Redesigning a minibinder against an Hsp90 ATPase activator homologue domain

The target is an Activator of Hsp90 ATPase homologue 1/2-like C-terminal domain-containing protein from Hyphomicrobiales, and the sequence shown may be one domain of it. The binder is a minibinder of 84 residues. Every structure and every outcome described here is computed from modelled complexes; none is measured.

Target sequence: MTRTLNAPRALVWKAWTEPEHIVRWWGPRNYTTKIIKQDVRVGGEWRYQQETPEGDAYVFIGKFLEVVEPEKLVNTFGVEGMFEDKTLVETHTFEERDGKTFYRSISRFDTIEERDGMVASGMEGGARESMDKLEELLADLQQA

Starting binder sequence: SFTVKDGKIVYDVESENFRLFIEWDKKTGEVPISAEAGEDIEDYKAAYEALKEAIKELKKEGLKNQLVFFVLDRLLQILQAEIN

Backbone model:
């Protein structure tokens, strides 16, 4: 997935790493997000809980494998209690262009790209809502 | 396979080394999920196909809970990474 974010890379990095920002943009719209852990260093853990209004709670977990501020973040991604011990690796890159940030995310699944079709559209739907919220947050943080 | 019981749509698929359980309670809106798979690549493939079918049927039945679909989509990616 790629996206041009209308913000300097330093601000985008803060939005990705600071709990007070992540809570505002991470995940689909209209759910409650709680940041349980956000230890942005190699070997550090991240753990976010999302809750539906109906009372379901889902916990997303992972570890940071690479942290190259402000250009690259690599983490694992899993869901607590579902397919225990199984995770995927996500790579996030940030490149500054003309005062904006070119964002790219790559998963192991995405590197076998052109494969389809599989669930990319469903994935893009949830990821799109998160990225839309991120753009709204970045605009709010830059309000003049 | 989906069943309808007491206002709930239940998807419960189990084999020797994997289980996928999804229940949508249309009255409360709750969607408890349980998912387990062994370490055999054939178990991952079976779980992957079952999860694809569950997503398809939940959409067909009108589930609109985007967080549930976000979770299920991520589980598909986790399984795909294990298959590859």
């Amino acid at each position: 997935m790629t996206r041009t974010l209308n913000a300097p890379r330093a601000l985008v990095w803060k939005a990705w790493t600071e709990p007070e920002h992540i809570v505002r943009w991470w995940g689909p719209r209209n759910y409650t997000t709680k940041i349980i852990k956000q230890d942005v260093r190699v070997g550090g853990e991240w753990r976010y809980q999302q809750e539906t209004p109906e009372g379901d709670a889902y916990v997303f977990i992972g570890k940071f494998l690479e942290v190259v501020e402000p250009e690259k973040l690599v983490n694992t991604f899993g869901v607590e209690g579902m397919f225990e011990d199984k995770t995927l690796v996500e790579t996030h890159t940030f490149e500054e262009r003309d005062g904006k940030t070119f964002y790219r995310s790559i998963s192991r699944f995405d590197t076998i790209e052109e494969r389809d079709g599989m669930v990319a559209s469903g994935m893009e739907g949830g990821a799109r809502e998160s990225m839309d919220k991120l753009e709204e947050l970045l605009a709010d943080l830059q309000q003049a | 396979s989906f069943t309808v019981k007491d206002g709930k749509i239940v998807y419960d698929v189990e084999s020797e080394n994997f289980r996928l359980f999804i229940e949508w309670d249309k009255k409360t809106g709750e969607v408890p999920i349980s998912a387990e798979a062994g370490e055999d690549i054939e178990d991952y493939k079976a779980a992957y196909e079952a999860l694809k079918e569950a997503i398809k049927e939940l959409k067909k039945e009108g589930l609109k809970n985007q967080l549930v679909f976000f979770v299920l989509d991520r589980l598909l990616q986790i399984l795909q990474a294990e298959i590859n």

The site on the target combines a greasy surface with charged edges. Tyr58, Phe60, Phe77, Val79, Met82, Phe83 and Leu88 supply most of the grease, while Glu54, Asp56 and Glu90 bring negative charge and Lys86 a positive one. The starting binder meets it with two main elements. Its strand 4, residues 30 to 37, runs beside the target's Asp56, Tyr58 and Phe83, and its helix 2, from residue 66 onward, lays Leu67, Phe70, Val71, Leu75 and Leu79 over the hydrophobic surface. This starting design is the first reference.

The first variant carries I78H, in the second half of helix 2. It ranks far lower than the reference, which stays unchanged. Ile78 rests against the target's Lys86 in the reference, but the model finds no reliable placement for the histidine variant. A likely reason is that a polar ring replaces a purely greasy side chain.

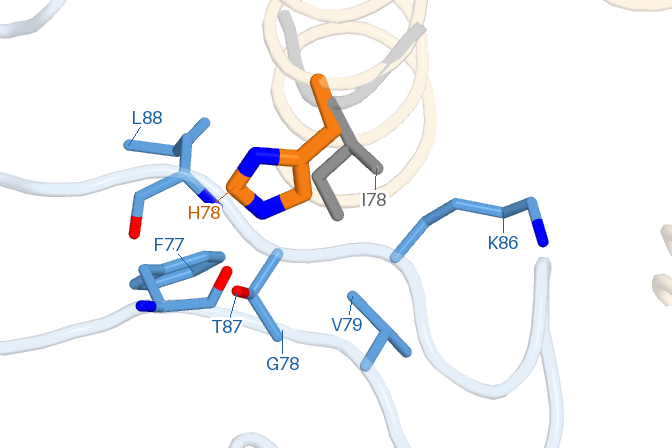
I78H laid onto the earlier design's pose, with the old side chain in gray, the new one in orange and target residues including Lys86 and Leu88 in blue. Here and below, any dashes link polar atoms that lie close in one sampled model; the text follows the consensus of the predictions, so the two can differ.

Next comes L75D, also in helix 2. By the model it is far less likely to bind, so Leu75 stays. That leucine sits against the target's Val79, Met82 and Phe83, all hydrophobic. Aspartate would bring a negative charge into this greasy patch, which probably explains the loss; no dependable pose emerges to show where it would go.

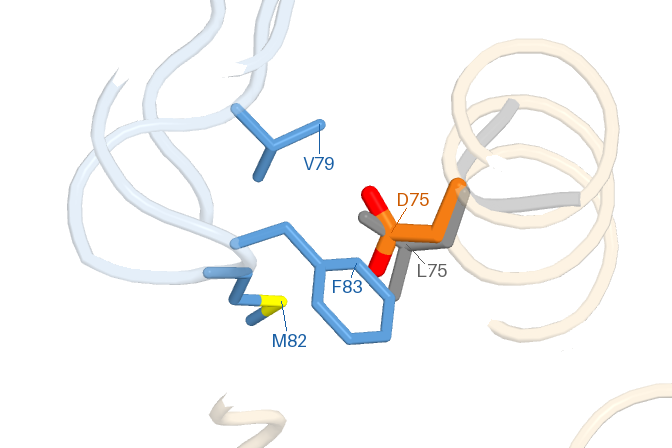
L75D laid onto the earlier design's pose, near target residues Val79, Met82 and Phe83.

Q66P alters the first residue of helix 2. The variant is predicted to bind more weakly, and the reference is kept. The backbone of Gln66 hydrogen-bonds to the target's Tyr31. Proline's ring restricts the backbone and limits its hydrogen bonding, so this link may well be lost, though the variant's pose is too uncertain to confirm it.

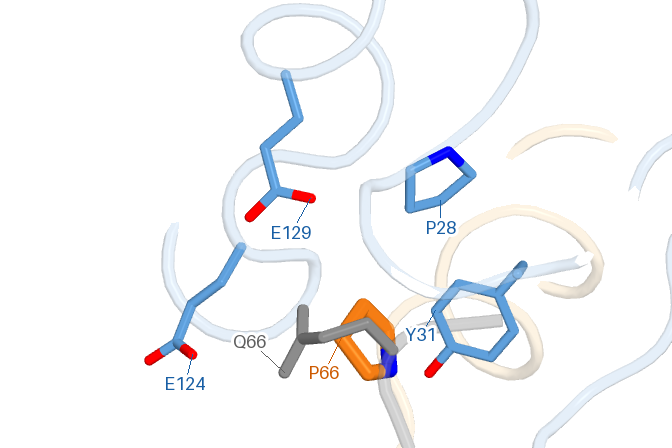
Q66P, with target residues Pro28, Tyr31, Glu124 and Glu129.

Four changes on helix 2 are then made together: L67R, L75I, Q77D and Q80V. The combination ranks far lower and is dropped. In the reference, Leu67 covers the target's Tyr31, Gln50, Thr52 and Tyr58, Leu75 fills the Val79 patch, Gln77 touches Leu88 and Met123, and Gln80 touches Phe109 and Met118. A charged arginine in place of Leu67 may contribute, but with four changes at once none can be singled out.

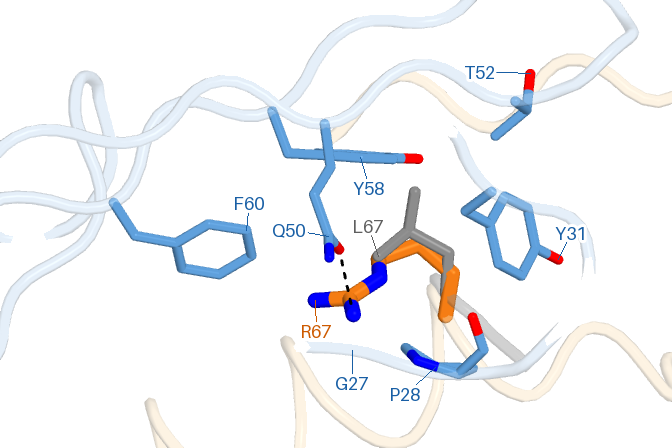
L67R, with target residues including Tyr31, Gln50, Thr52 and Tyr58.

Another helix 2 combination follows: F70K, V71Y, R74F and Q77L. It is predicted to be very harmful, and the reference stands. Phe70 lies against the target's Trp26, Pro28 and Phe60, Val71 against Tyr58, Phe60 and Met82, and Arg74 forms a salt bridge with Glu90. Putting a lysine among those aromatic residues is a plausible cost, but the blame cannot be divided among the four.

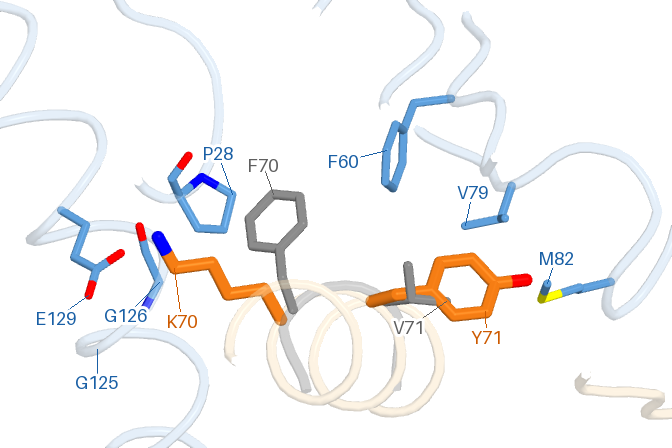
F70K and V71Y laid onto the earlier design's pose, with target residues including Pro28, Phe60, Val79 and Met82.

E30H sits on strand 4. This variant ranks far higher and becomes the reference, so His30 is carried forward. Glu30 lies against the target's Glu54 and Asp56, two residues of its own charge. His30 stays in the same place, also touches Gly55, and hydrogen-bonds to Asp56 and to the backbone of Glu54. Removing the clash of like charges probably helps.

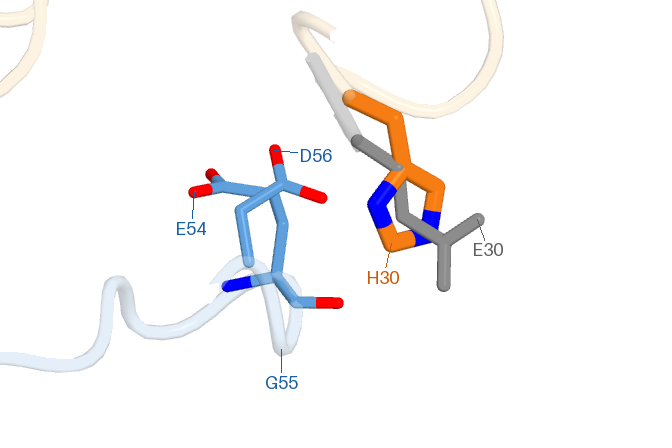
E30H, with target residues Glu54, Gly55 and Asp56.

L67Q tests Leu67 alone. The variant is predicted to bind far more weakly, so the leucine remains. Gln67 still touches the target's Tyr31, Gln50 and Tyr58 and even hydrogen-bonds to Gln50, but contact with Phe60 goes, as does the backbone hydrogen bond between the neighboring Gln66 and Tyr31. The new polar bond apparently does not repay the loss of a greasy side chain.

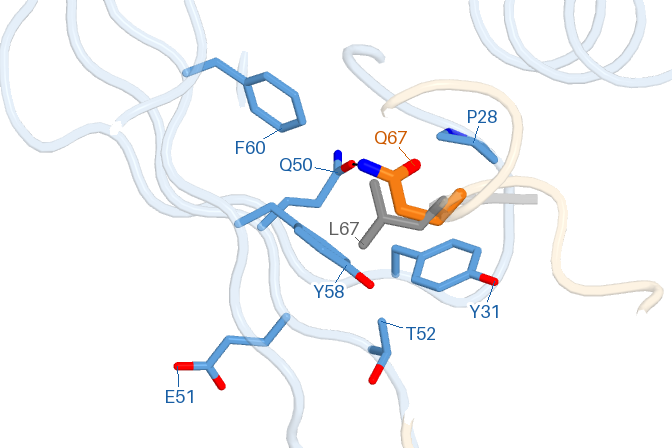
L67Q, with target residues including Tyr31, Gln50, Tyr58 and Phe60.

N65D changes the loop residue just before helix 2. It ranks lower than the reference and is not kept. Asn65 hydrogen-bonds to the target's Tyr31, and Asp65 does the same while also lying against that ring. However, the new negative charge comes close to Glu54, and this repulsion may be the cost.

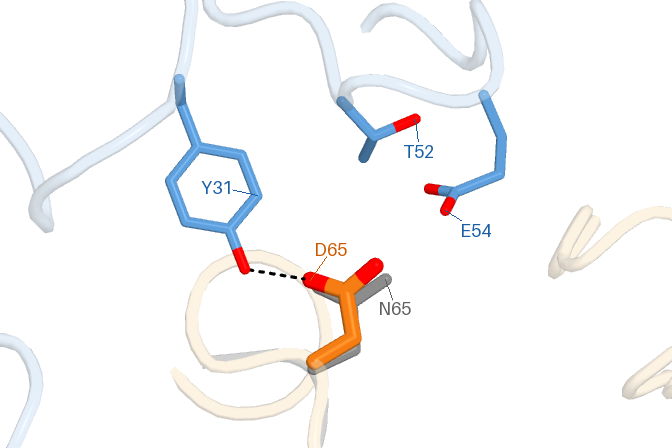
N65D, with target residues Tyr31, Thr52 and Glu54.

K56Q, on helix 1, is predicted to be harmless, with no real difference in rank, and the reference keeps Lys56. That lysine only grazes the target's Met118, and Gln56 makes no lasting contact at all. A residue this marginal to the interface probably has little to lose.

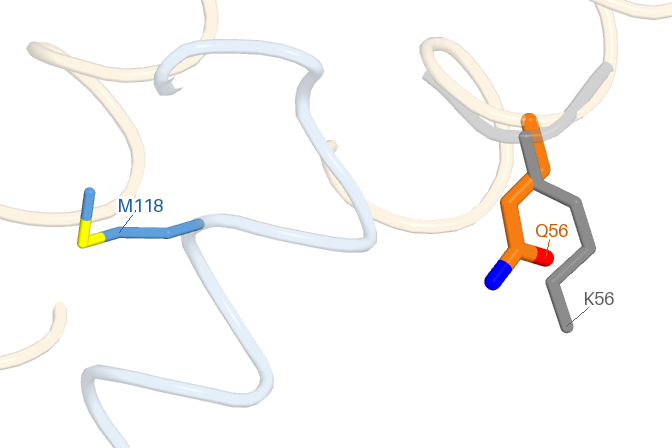
K56Q, with target residue Met118.

With R74K on helix 2, the variant is more likely to bind, by the model, and Lys74 joins His30 in the new reference. Both side chains lie against the target's Phe77 and form a salt bridge with Glu90, so the direct contacts do not explain the gain. Elsewhere, Lys59 now hydrogen-bonds to the backbone of Ser121 and Gln77 touches Leu88, which may or may not matter.

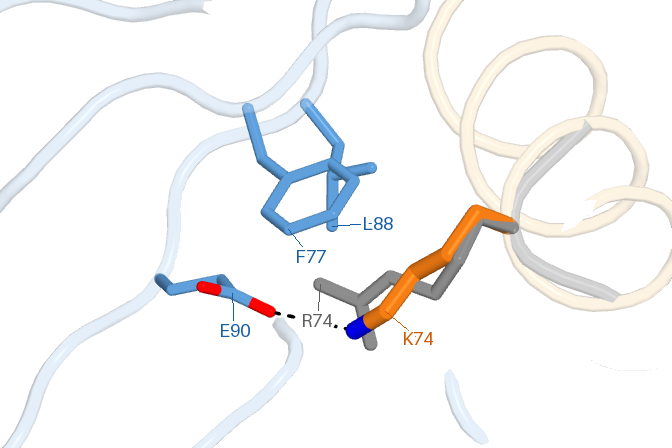
R74K, with target residues Phe77, Leu88 and Glu90.

E39N, in the loop after strand 4, leaves the ranking essentially where it was, and Glu39 is retained. Glu39 forms a salt bridge with the target's Lys86, whereas Asn39 only brushes it. The backbone of the binder's Ala37 picks up a hydrogen bond to the same lysine, which perhaps offsets the lost charge pairing.

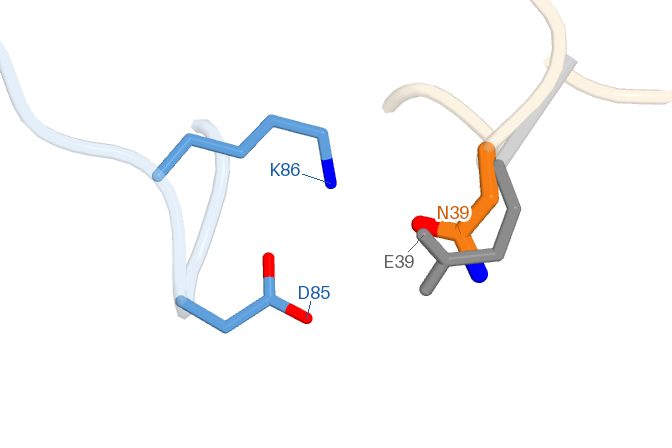
E39N, with target residues Asp85 and Lys86.

N65D is tried again, now beside Lys74. This time it is predicted to be harmless, neither better nor worse than the reference, which keeps Asn65. The hydrogen bond to the target's Tyr31 survives, and the charge is again close to Glu54. Ala47 gains contact with Phe83 while Lys59 loses its bond to Ser121; these shifts do not clearly explain why the change costs less here.

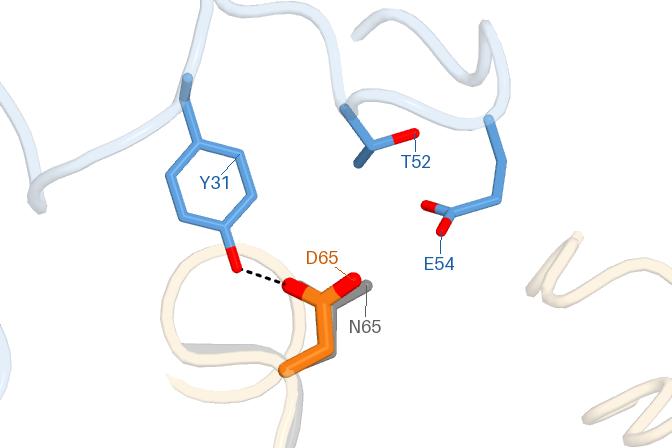
N65D in the updated reference, with target residues Tyr31, Thr52 and Glu54.

The next variant combines L51R on helix 1 with L67F, D73I and E82L on helix 2. Its rank falls far below the reference, and all four are discarded. Leu51 has no lasting target contact, Leu67 covers the target's Tyr31, Gln50, Tyr58 and Phe60, Asp73 touches Met123, and Glu82 touches Lys86. The larger phenylalanine may not fit where Leu67 sits, but this set cannot isolate the cause.

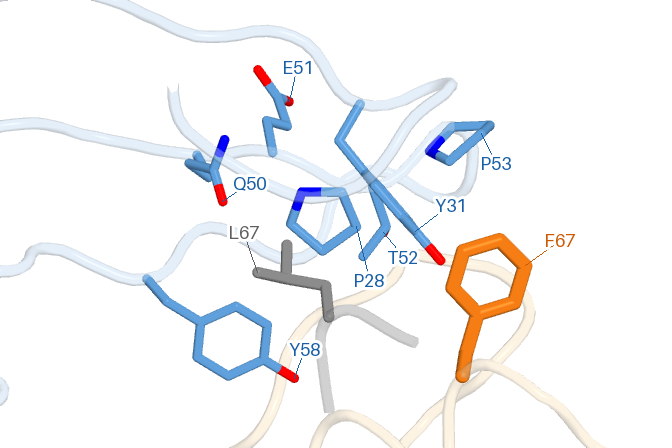
L67F laid onto the earlier design's pose, with target residues including Tyr31, Gln50, Glu51 and Tyr58.

I33E on strand 4, Y44L on helix 1, and L67E and A81S on helix 2 are made together. They are predicted to weaken binding greatly, and the reference does not move. Ile33 lies against the target's Tyr58 and Met82, Tyr44 against Lys86, and Ala81 against Leu88 and Phe109. Two new glutamates replace greasy side chains at positions 33 and 67, a probable but unproven source of the damage.

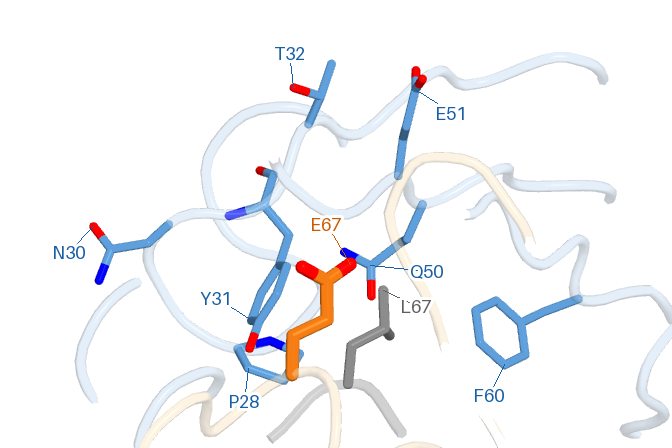
L67E laid onto the earlier design's pose, with target residues including Tyr31, Gln50, Glu51 and Phe60.

P32K on strand 4 is combined with Q66R, D73W and E82N on helix 2. Together they rank higher, and all four enter the reference. Position 32 has no lasting target contact before or after. Arg66 keeps the backbone bond to the target's Tyr31 and adds a salt bridge with Glu129. Trp73 reaches Ala127 as well as Met123, and Asn82 stays on Lys86 while hydrogen-bonding to the backbone of Thr87. The added contacts plausibly help, but no single change earns the credit.

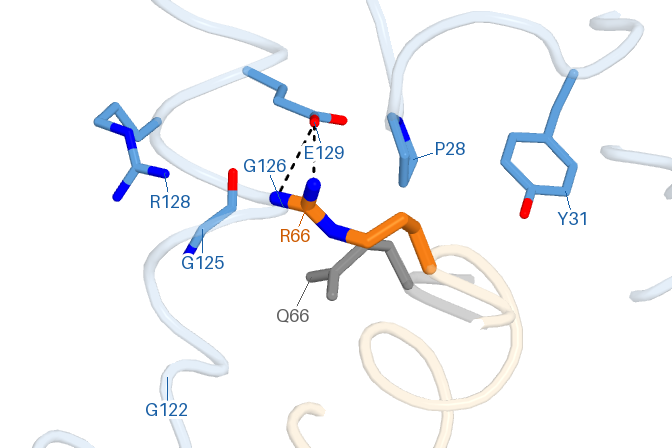
Q66R, with target residues including Tyr31, Gly122, Arg128 and Glu129.

R66M, F70L and L75M, all on helix 2, are joined by N84W near the chain's end. The set is far less likely to bind, by the model, and Arg66 stays with the rest of the reference. Methionine cannot keep the salt bridge with the target's Glu129, and Phe70 and Leu75 both sit on the greasy surface. Losing that charge pairing may matter, but the four changes remain entangled.

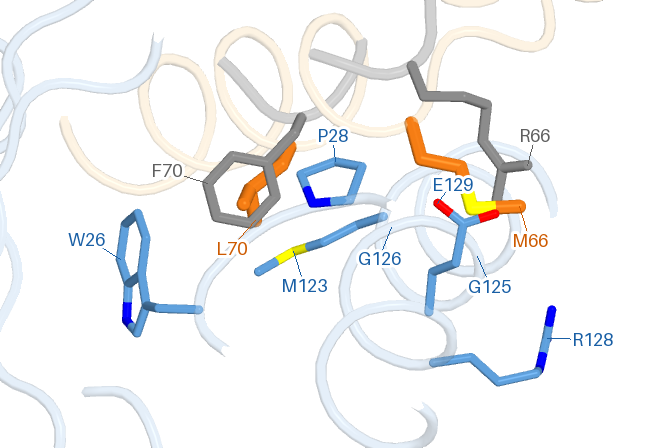
R66M and F70L, with target residues including Trp26, Pro28, Met123 and Glu129.

N65D returns in the newest reference. Once more its predicted effect is neutral, and Asn65 is kept. Asp65 still bonds to the target's Tyr31 and still sits near Glu54. Arg66 shifts its contact from Tyr31 to Pro28, and Trp73 now touches Phe109, with no net benefit in the ranking.

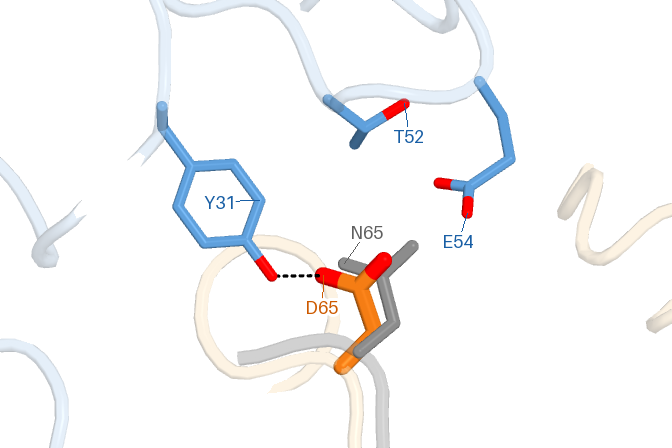
N65D in the latest reference, with target residues Tyr31, Thr52 and Glu54.

A35G, on strand 4, is predicted to be harmful, and Ala35 stays. The backbone pairing with the target's Phe83 persists in the variant, but glycine has no side chain to lie against Met82 and Phe83. Losing that small greasy contact is the likely reason, even though Val71 gains a contact with Met82.

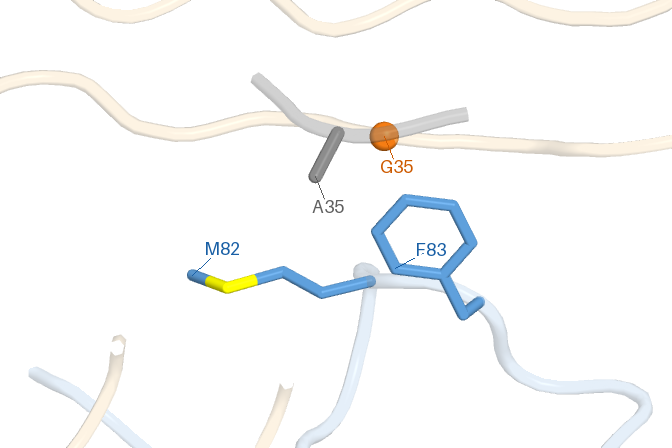
A35G, with target residues Met82 and Phe83.

The best design overall is therefore the reference carrying E30H, P32K, Q66R, D73W, R74K and E82N. It ranks far higher than the start, and the model is confident about its interface.

Final binder sequence: SFTVKDGKIVYDVESENFRLFIEWDKKTGHVKISAEAGEDIEDYKAAYEALKEAIKELKKEGLKNRLVFFVLWKLLQILQANIN

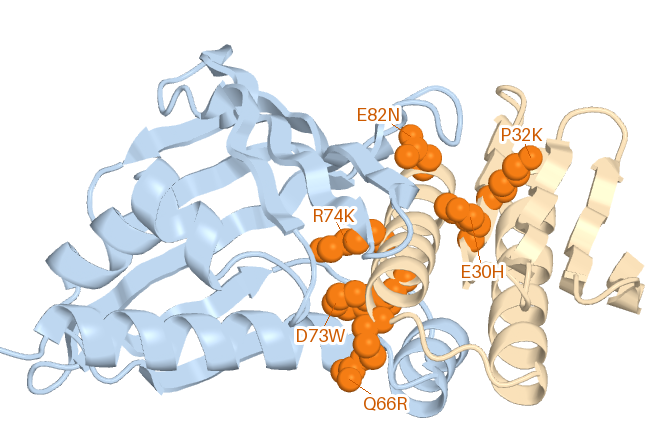
The whole final complex, with the target in pale blue, the binder in pale orange, and the side chains that differ from the start as orange spheres.

What this target wants, as far as the predictions favor anything, is a greasy helix face with well-placed charge around it. Leu67, Leu75 and Ile78 carry much of the interface and should stay hydrophobic: single polar or charged replacements at each are strongly disfavored. Shape may matter too, since sets containing L67F, L75I or L75M also fail, but those sets do not isolate it. Phe70 is best left as it is, with the same caution. On strand 4, position 35 needs at least alanine's small side chain against the target's Met82 and Phe83, and position 30 should not be acidic, because it faces Glu54 and Asp56; histidine suits it well. Position 74 favors a positive charge opposite Glu90, with lysine ahead of arginine. Position 66 should avoid proline, and arginine there looks promising opposite Glu129, as do tryptophan at 73 and asparagine at 82, although these three arrived together. Aspartate at position 65 offers nothing over asparagine and once ranks lower. Positions 39 and 56 tolerate the neutral polar changes tried, so they are poor places to look for large gains.